The target was an AlpA family phage regulatory protein from Acinetobacter.

Target sequence: MSGPYLKTTEVGQRYGGVSGRTLHRWQQTRDFPKPAISYRGGASLWKIEDLEDWEQKQFTQLGTA

Starting nanobody (VHH), numbered sequentially along the chain: QVQLVESGGGLVQAGGSLRLSCAASGFTISTYDSRWYRQAPGKEREWVAAIMANSGNTYYADSVKGRFTISRDNAKNTVYLQMNSLKPEDTAVYYCNVSNRFTPGPPEEYWGQGTQVTVSA

Structure prediction before any mutation:
Amino acid sequence: MSGPYLKTTEVGQRYGGVSGRTLHRWQQTRDFPKPAISYRGGASLWKIEDLEDWEQKQFTQLGTA
Amino acid sequence: QVQLVESGGGLVQAGGSLRLSCAASGFTISTYDSRWYRQAPGKEREWVAAIMANSGNTYYADSVKGRFTISRDNAKNTVYLQMNSLKPEDTAVYYCNVSNRFTPGPPEEYWGQGTQVTVSA
């Protein structure tokens, strides 16, 4: 596997220990990026660049009350 | 009591520098994502810079990239915004914000009262 990719558990730890279930839910509720690579019955891999792009978009929003 | 207090604003000539501080009390600032926003008269509040809780990654609005630097001193429980090469269009009230939007749990968000930055031509 070439380039900077993170497995589900590594992505979860990036966000303070969120579960894979939460990451899946964020894809539906917060436009969290889908994995760049997803094997049938196997691991999901996210590009770090896609995570950073999503993070920047989240910062442009005003906070919620 | 949870509190964020901004300081360091003032009047400065174009091309000058200021450093803003955002001191947290009642909580540990490093466990939250921290942001600076600004609001100029008659304009919508806009995001300026952010530093993430865990990774410490920093992000900037295009209008300030290369001129502003966000940083955090965990021992002082304080976030800073170093502003260099200031322009009159940087004139605004600057607000510190912290939130836990990227971590599990109920959403929390705190704002400071703001500090005025005025850049004269």

Every structure and binding outcome here came from prediction, and none was measured.

The first variant combined N57S in CDR2 with T103G in CDR3, and predicted affinity rose. Binder N57 had only grazed target R14, E52 and E55, whereas the shorter serine formed a hydrogen bond to R14. Position 103 stayed at the fringe, near target Y15. Elsewhere, binder N54 gained a hydrogen bond to the R14 backbone, and binder Y59 and P104 settled against target E52 and G16, respectively. Neither substitution could be credited alone, and both were carried forward in the parent sequence, the best design so far.

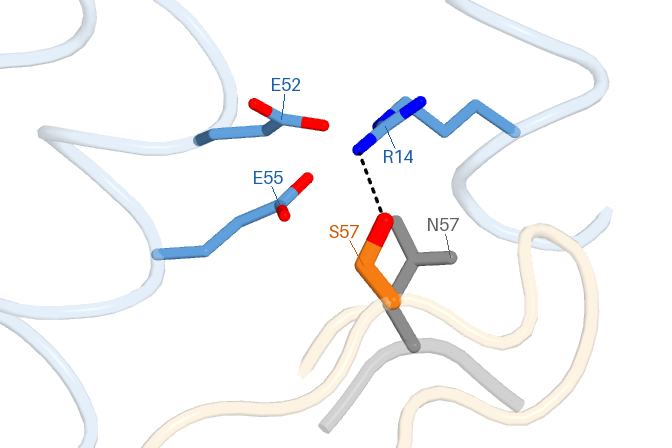
N57S beside target R14, E52 and E55, with the old side chain in gray, the new one in orange and target residues in blue. Here and below, any dashes link polar atoms that lie close in one sampled model; the text follows the consensus of the predictions, so the two can differ.

With Y59R and G103P, predicted affinity fell sharply. Binder Y59 had rested against target E52, E55, Q56 and F59 and hydrogen-bonded to E55. Arginine might seem suited to those glutamates, but it gave up the aromatic ring, while proline restricted a flexible backbone position. No reliable pose emerged to show which mattered, and the parent sequence was kept.

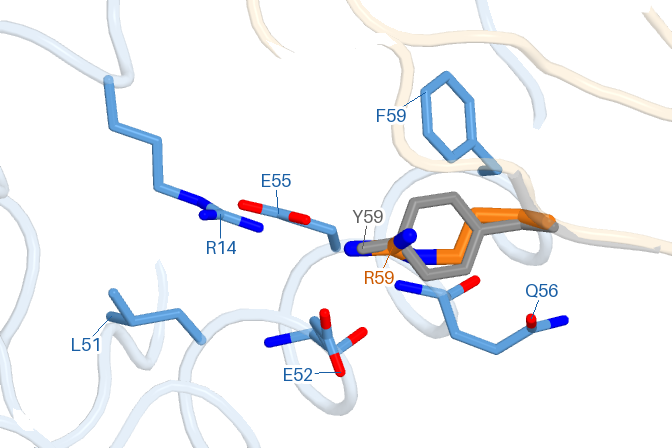
Y59R laid onto the parent's pose, near target E52, E55, Q56 and F59.

The single substitution F102L in CDR3 was favored by the calculation. Leucine kept the phenylalanine's packing against target W54, Q58 and F59 but gave up Y15. Binder R101 gained a hydrogen bond to target Q58 and binder W47 met target Q56, although binder N54 and Y60 each lost a hydrogen bond. A smaller hydrophobic side chain may have fitted this helix face more comfortably. L102 joined the parent sequence.

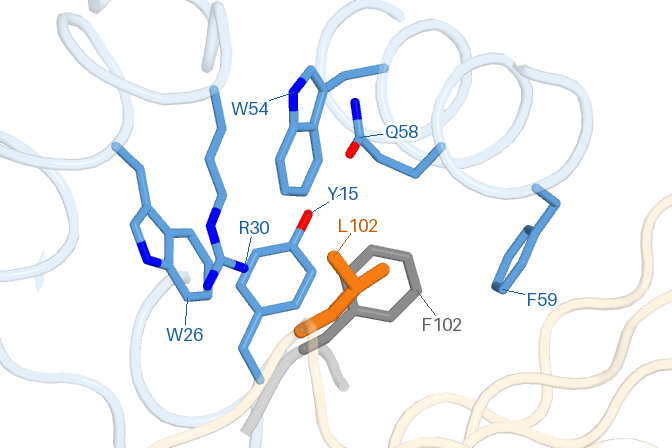
F102L among target Y15, W54, Q58 and F59.

R101P lowered predicted affinity and was dropped. The CDR3 arginine had made a backbone hydrogen bond to target R30, despite their like charges, and another hydrogen bond to target Q58. Proline made neither and lay against target Y15 and G16 instead. Its constrained backbone, which lacks an amide hydrogen, probably rearranged the loop at a cost that contacts regained elsewhere did not repay.

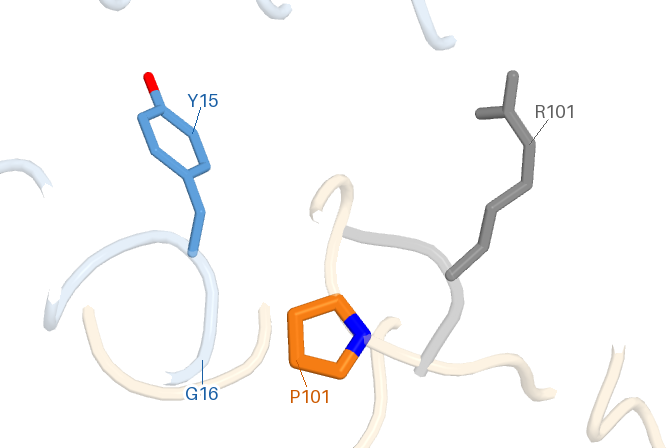
R101P near target Y15 and G16, with the old binder laid onto the new pose.

S57P together with G103F was strongly disfavored by the calculation. The new phenylalanine packed against target Y15 and G16, where glycine had made little contact. Position 57 remained peripheral, and binder S55 lost its packing on target R14. Proline may have distorted CDR2, or the ring may have crowded CDR3, but the pair could not be separated. Neither was kept.

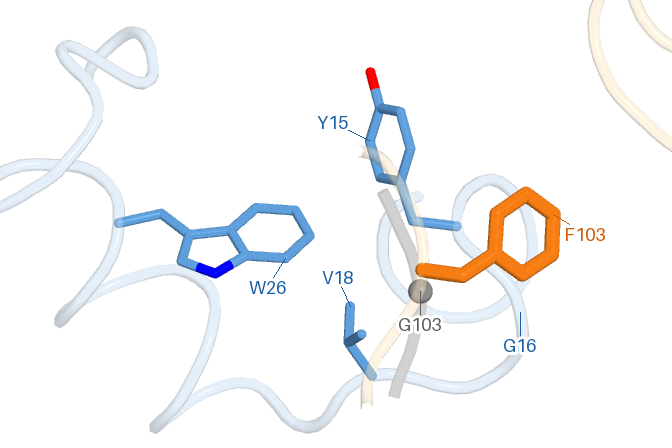
G103F beside target Y15, G16, V18 and W26.

The next variant paired S57D with G103F, and its predicted affinity was far lower than that of the parent sequence. Binder S57 had only brushed target R14, and G103 had skimmed target Y15, V18 and W26. Aspartate could in principle pair with R14, but the complex could not be modelled with confidence. The recurring phenylalanine was a suspect, though it had not been tested alone. The parent sequence stood.

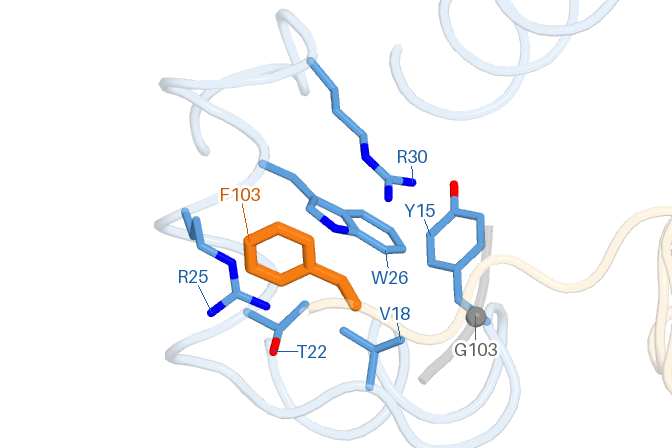
G103F superposed on the parent's pose, with target Y15, V18, W26 and R30.

For S55P with L102S, predicted affinity fell steeply, and the variant was set aside. Binder S55 had leaned on target R14, and L102 on target W54, Q58 and F59. There was no dependable pose from which to read new contacts. A small polar serine would be expected to cover that largely aromatic patch poorly, though proline in CDR2 could also have contributed.

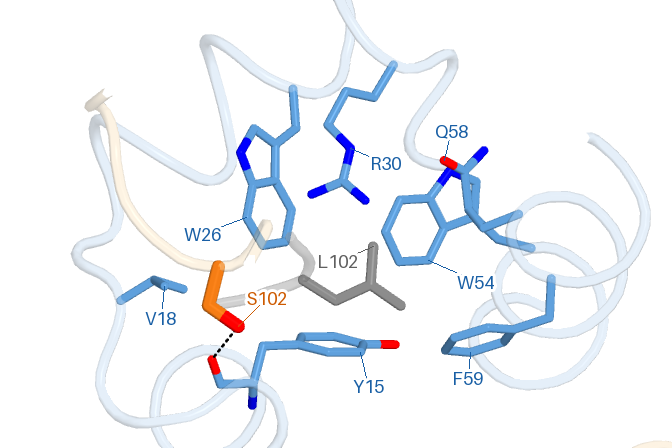
L102S with target Y15, W54, Q58 and F59.

R35K and R101M left predicted affinity about the same, so the parent sequence was retained. Lysine packed against target F59 as arginine had. Methionine preserved the backbone hydrogen bond to target R30, losing both the bond to target Q58 and the like-charge pairing with R30. Those effects may have offset each other, or the backbone at 101 may simply have mattered more than the side chain.

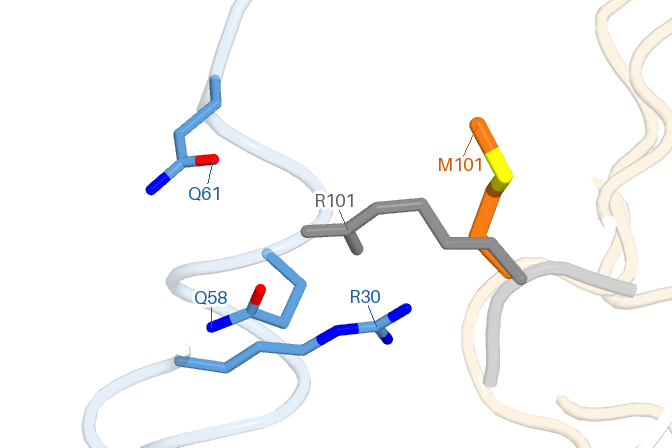
R101M near target R30, Q58 and Q61.

Predicted affinity was lower with P104V. The CDR3 proline had lain against G16 and V18 in a target loop, and valine held only V18. The contact of binder W47 with target Q56 and the hydrogen bond from binder R101 to target Q58 also disappeared. Proline's ring seemed to supply both a close fit and a useful loop shape, and it stayed in the parent sequence.

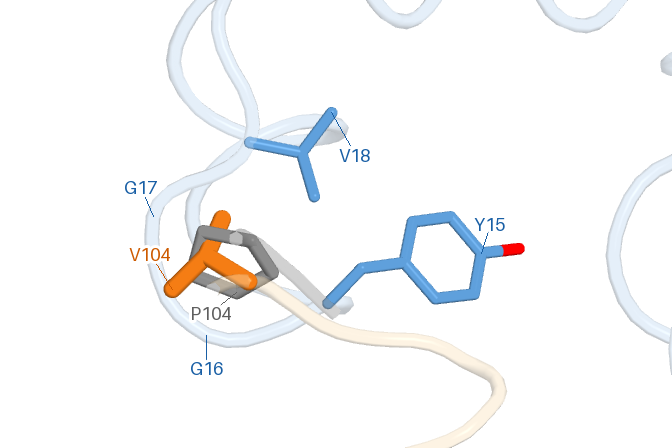
P104V beside target Y15, G16, G17 and V18.

At the same position, P104A was disfavored by the calculation and was not kept. Alanine only grazed target Y15 and V18, and the same contacts to target Q56 and Q58 were lost. Binder R101 no longer sat close to the positive charge of target R30, but any relief was evidently insufficient. With both a branched and a small replacement faring worse, proline's geometry looked more important than nonpolar character alone.

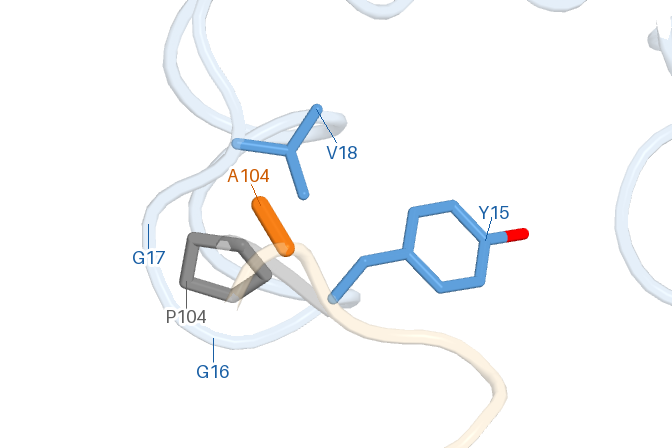
P104A beside target Y15, G16, G17 and V18.

Combining Y59E with R101W made predicted affinity much lower, and both were discarded. No trustworthy pose was obtained. Glutamate put a negative charge where tyrosine had packed against target E52 and E55, so repulsion and lost aromatic packing were plausible causes. The bulky tryptophan, replacing an arginine near target R30 and Q58, could not be ruled out.

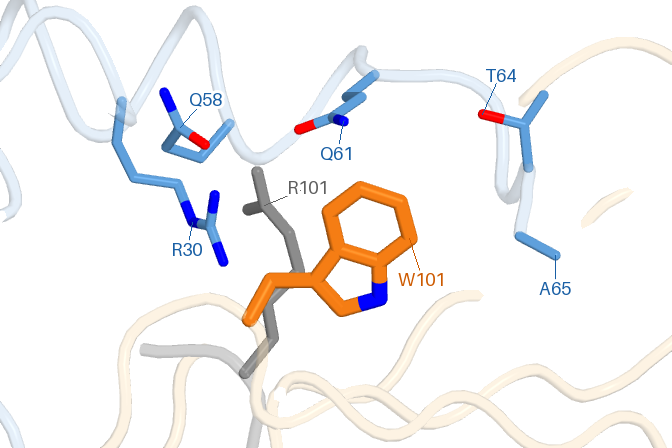
R101W with target R30, Q58, Q61 and T64.

On its own, G103V caused predicted affinity to fall. Valine packed on target Y15, which glycine had barely reached, and binder P104 gained contact with target W26. However, the backbone hydrogen bond to target R30 moved from binder R101 to L102, and binder W47 lost target Q56. This suggested that a side chain at 103 shifted the loop unfavorably, consistent with the earlier variants carrying proline or phenylalanine there. Glycine was retained.

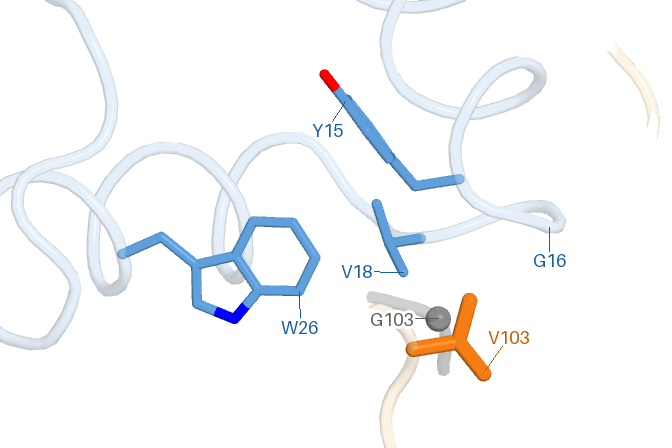
G103V near target Y15, G16, V18 and W26.

S55D was heavily disfavored by the calculation. Serine had packed against target R14, and aspartate might have been expected to form a salt bridge there, yet the variant could not be placed reliably on the target. The contacts did not explain a loss this large. Serine remained in the parent sequence.

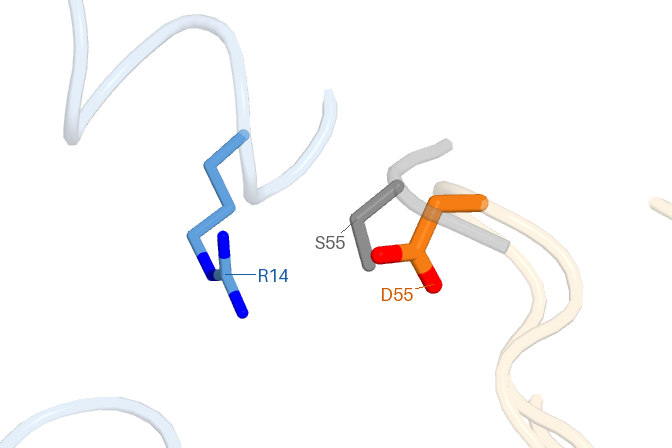
S55D next to target R14.

With N54V in CDR2 and P107Y in CDR3, predicted affinity was higher. Asparagine had made only glancing contact with target Q13 through G16, whereas valine packed on target R14, plausibly using the nonpolar stretch of the arginine. Binder P104 added target G17, while binder W47 lost target Q56. Position 107 had no persistent target contact before or after. Valine offered the more direct explanation, but an indirect effect of tyrosine on CDR3 remained possible. Both entered the parent sequence.

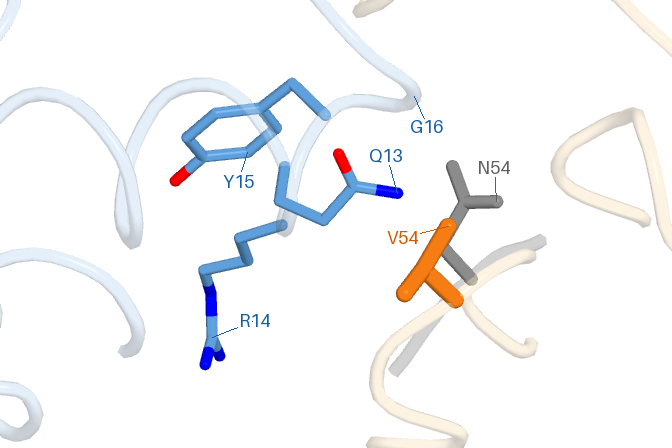
N54V beside target Q13, R14, Y15 and G16.

The reversion V54N came with R101I, and predicted affinity fell a long way. Asparagine traded valine's packing on target R14 for a hydrogen bond to its backbone. Isoleucine kept the backbone bond to target R30 and touched target L62, but lost the bond to target Q58. Either exchange could have been costly on this evidence, and neither was adopted.

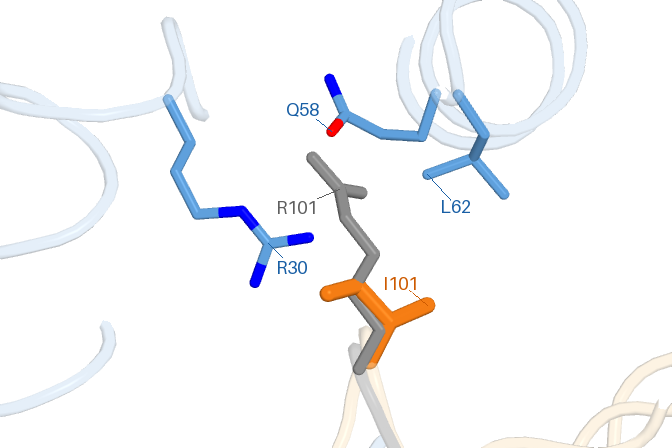
R101I near target R30, Q58 and L62.

M52A and A53K, neighbors in CDR2, left predicted affinity essentially unchanged. Methionine had covered target Y15, E55 and F59, while alanine reached only F59. Lysine brushed target Y15 and G16 from a position that had lacked steady contact, and binder S55 lost target R14. In the framework, binder Y37 and W47 gained hydrogen bonds to the backbones of target Q61 and F59, respectively, and Y37 packed on target L62. These gains may have balanced the CDR2 losses. The parent sequence did not change.

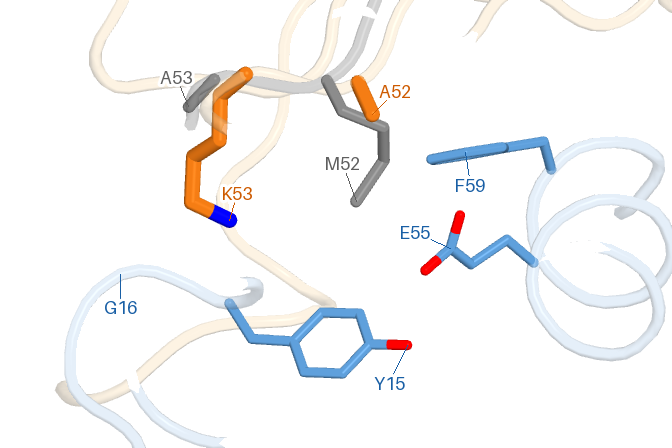
M52A and A53K with target Y15, G16, E55 and F59.

When S99N accompanied R101I, predicted affinity stayed about level, and the parent sequence was kept. Position 99 made no lasting target contact with either side chain. Isoleucine retained the backbone hydrogen bond to target R30 and packed against that residue, without the bond to target Q58. Its tolerance here suggested that the earlier large loss with R101I owed more to V54N, or to that particular combination.

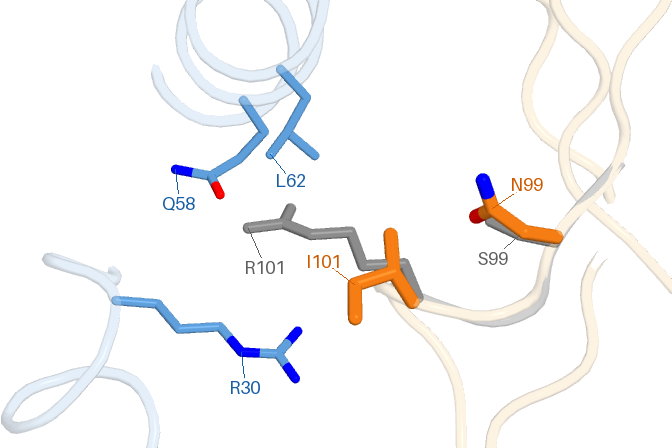
R101I and S99N with target R30, Q58 and L62.

The best design overall carried N54V, N57S, F102L, T103G and P107Y. Its predicted affinity was far higher than that of the starting nanobody, and its interface was modelled with moderate confidence.

Final sequence: QVQLVESGGGLVQAGGSLRLSCAASGFTISTYDSRWYRQAPGKEREWVAAIMAVSGSTYYADSVKGRFTISRDNAKNTVYLQMNSLKPEDTAVYYCNVSNRLGPGPYEEYWGQGTQVTVSA

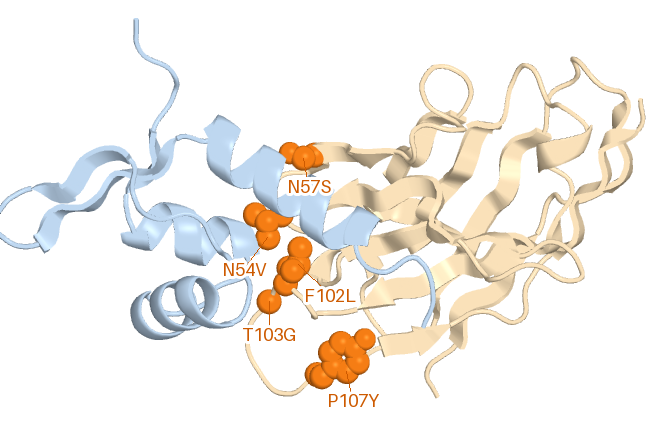
The whole final complex, with the target in pale blue, the binder in pale orange and side chains that differ from the start as orange spheres.

Taken together, the predictions favored a binder that surrounded target F59, using R35, W47, A50, M52, Y59 and L102. Leucine was preferred to phenylalanine at 102, against target W54, Q58 and F59. Tyrosine at binder position 59 supplied both aromatic packing and a hydrogen bond to target E55. Near target R14, the favored arrangement was a nonpolar valine at 54 with small, neutral serines at 55 and 57, although the substitutions at 54 and 57 were never isolated. In CDR3, the calculation preferred glycine at 103 and proline at 104, the latter against target G16 through V18. Position 101 appeared to need its backbone hydrogen bond to target R30 more than its charge, accepting methionine or isoleucine in some pairings.

The predictions argued against aspartate at 55, proline at 101, valine at 103, and valine or alanine at 104. Less directly, paired substitutions counted against charged residues at 59, serine at 102, proline at 55 or 57, aspartate at 57, and proline or phenylalanine at 103. Neither an added contact nor an opposite charge placed near a charged target residue was enough by itself to ensure higher predicted affinity.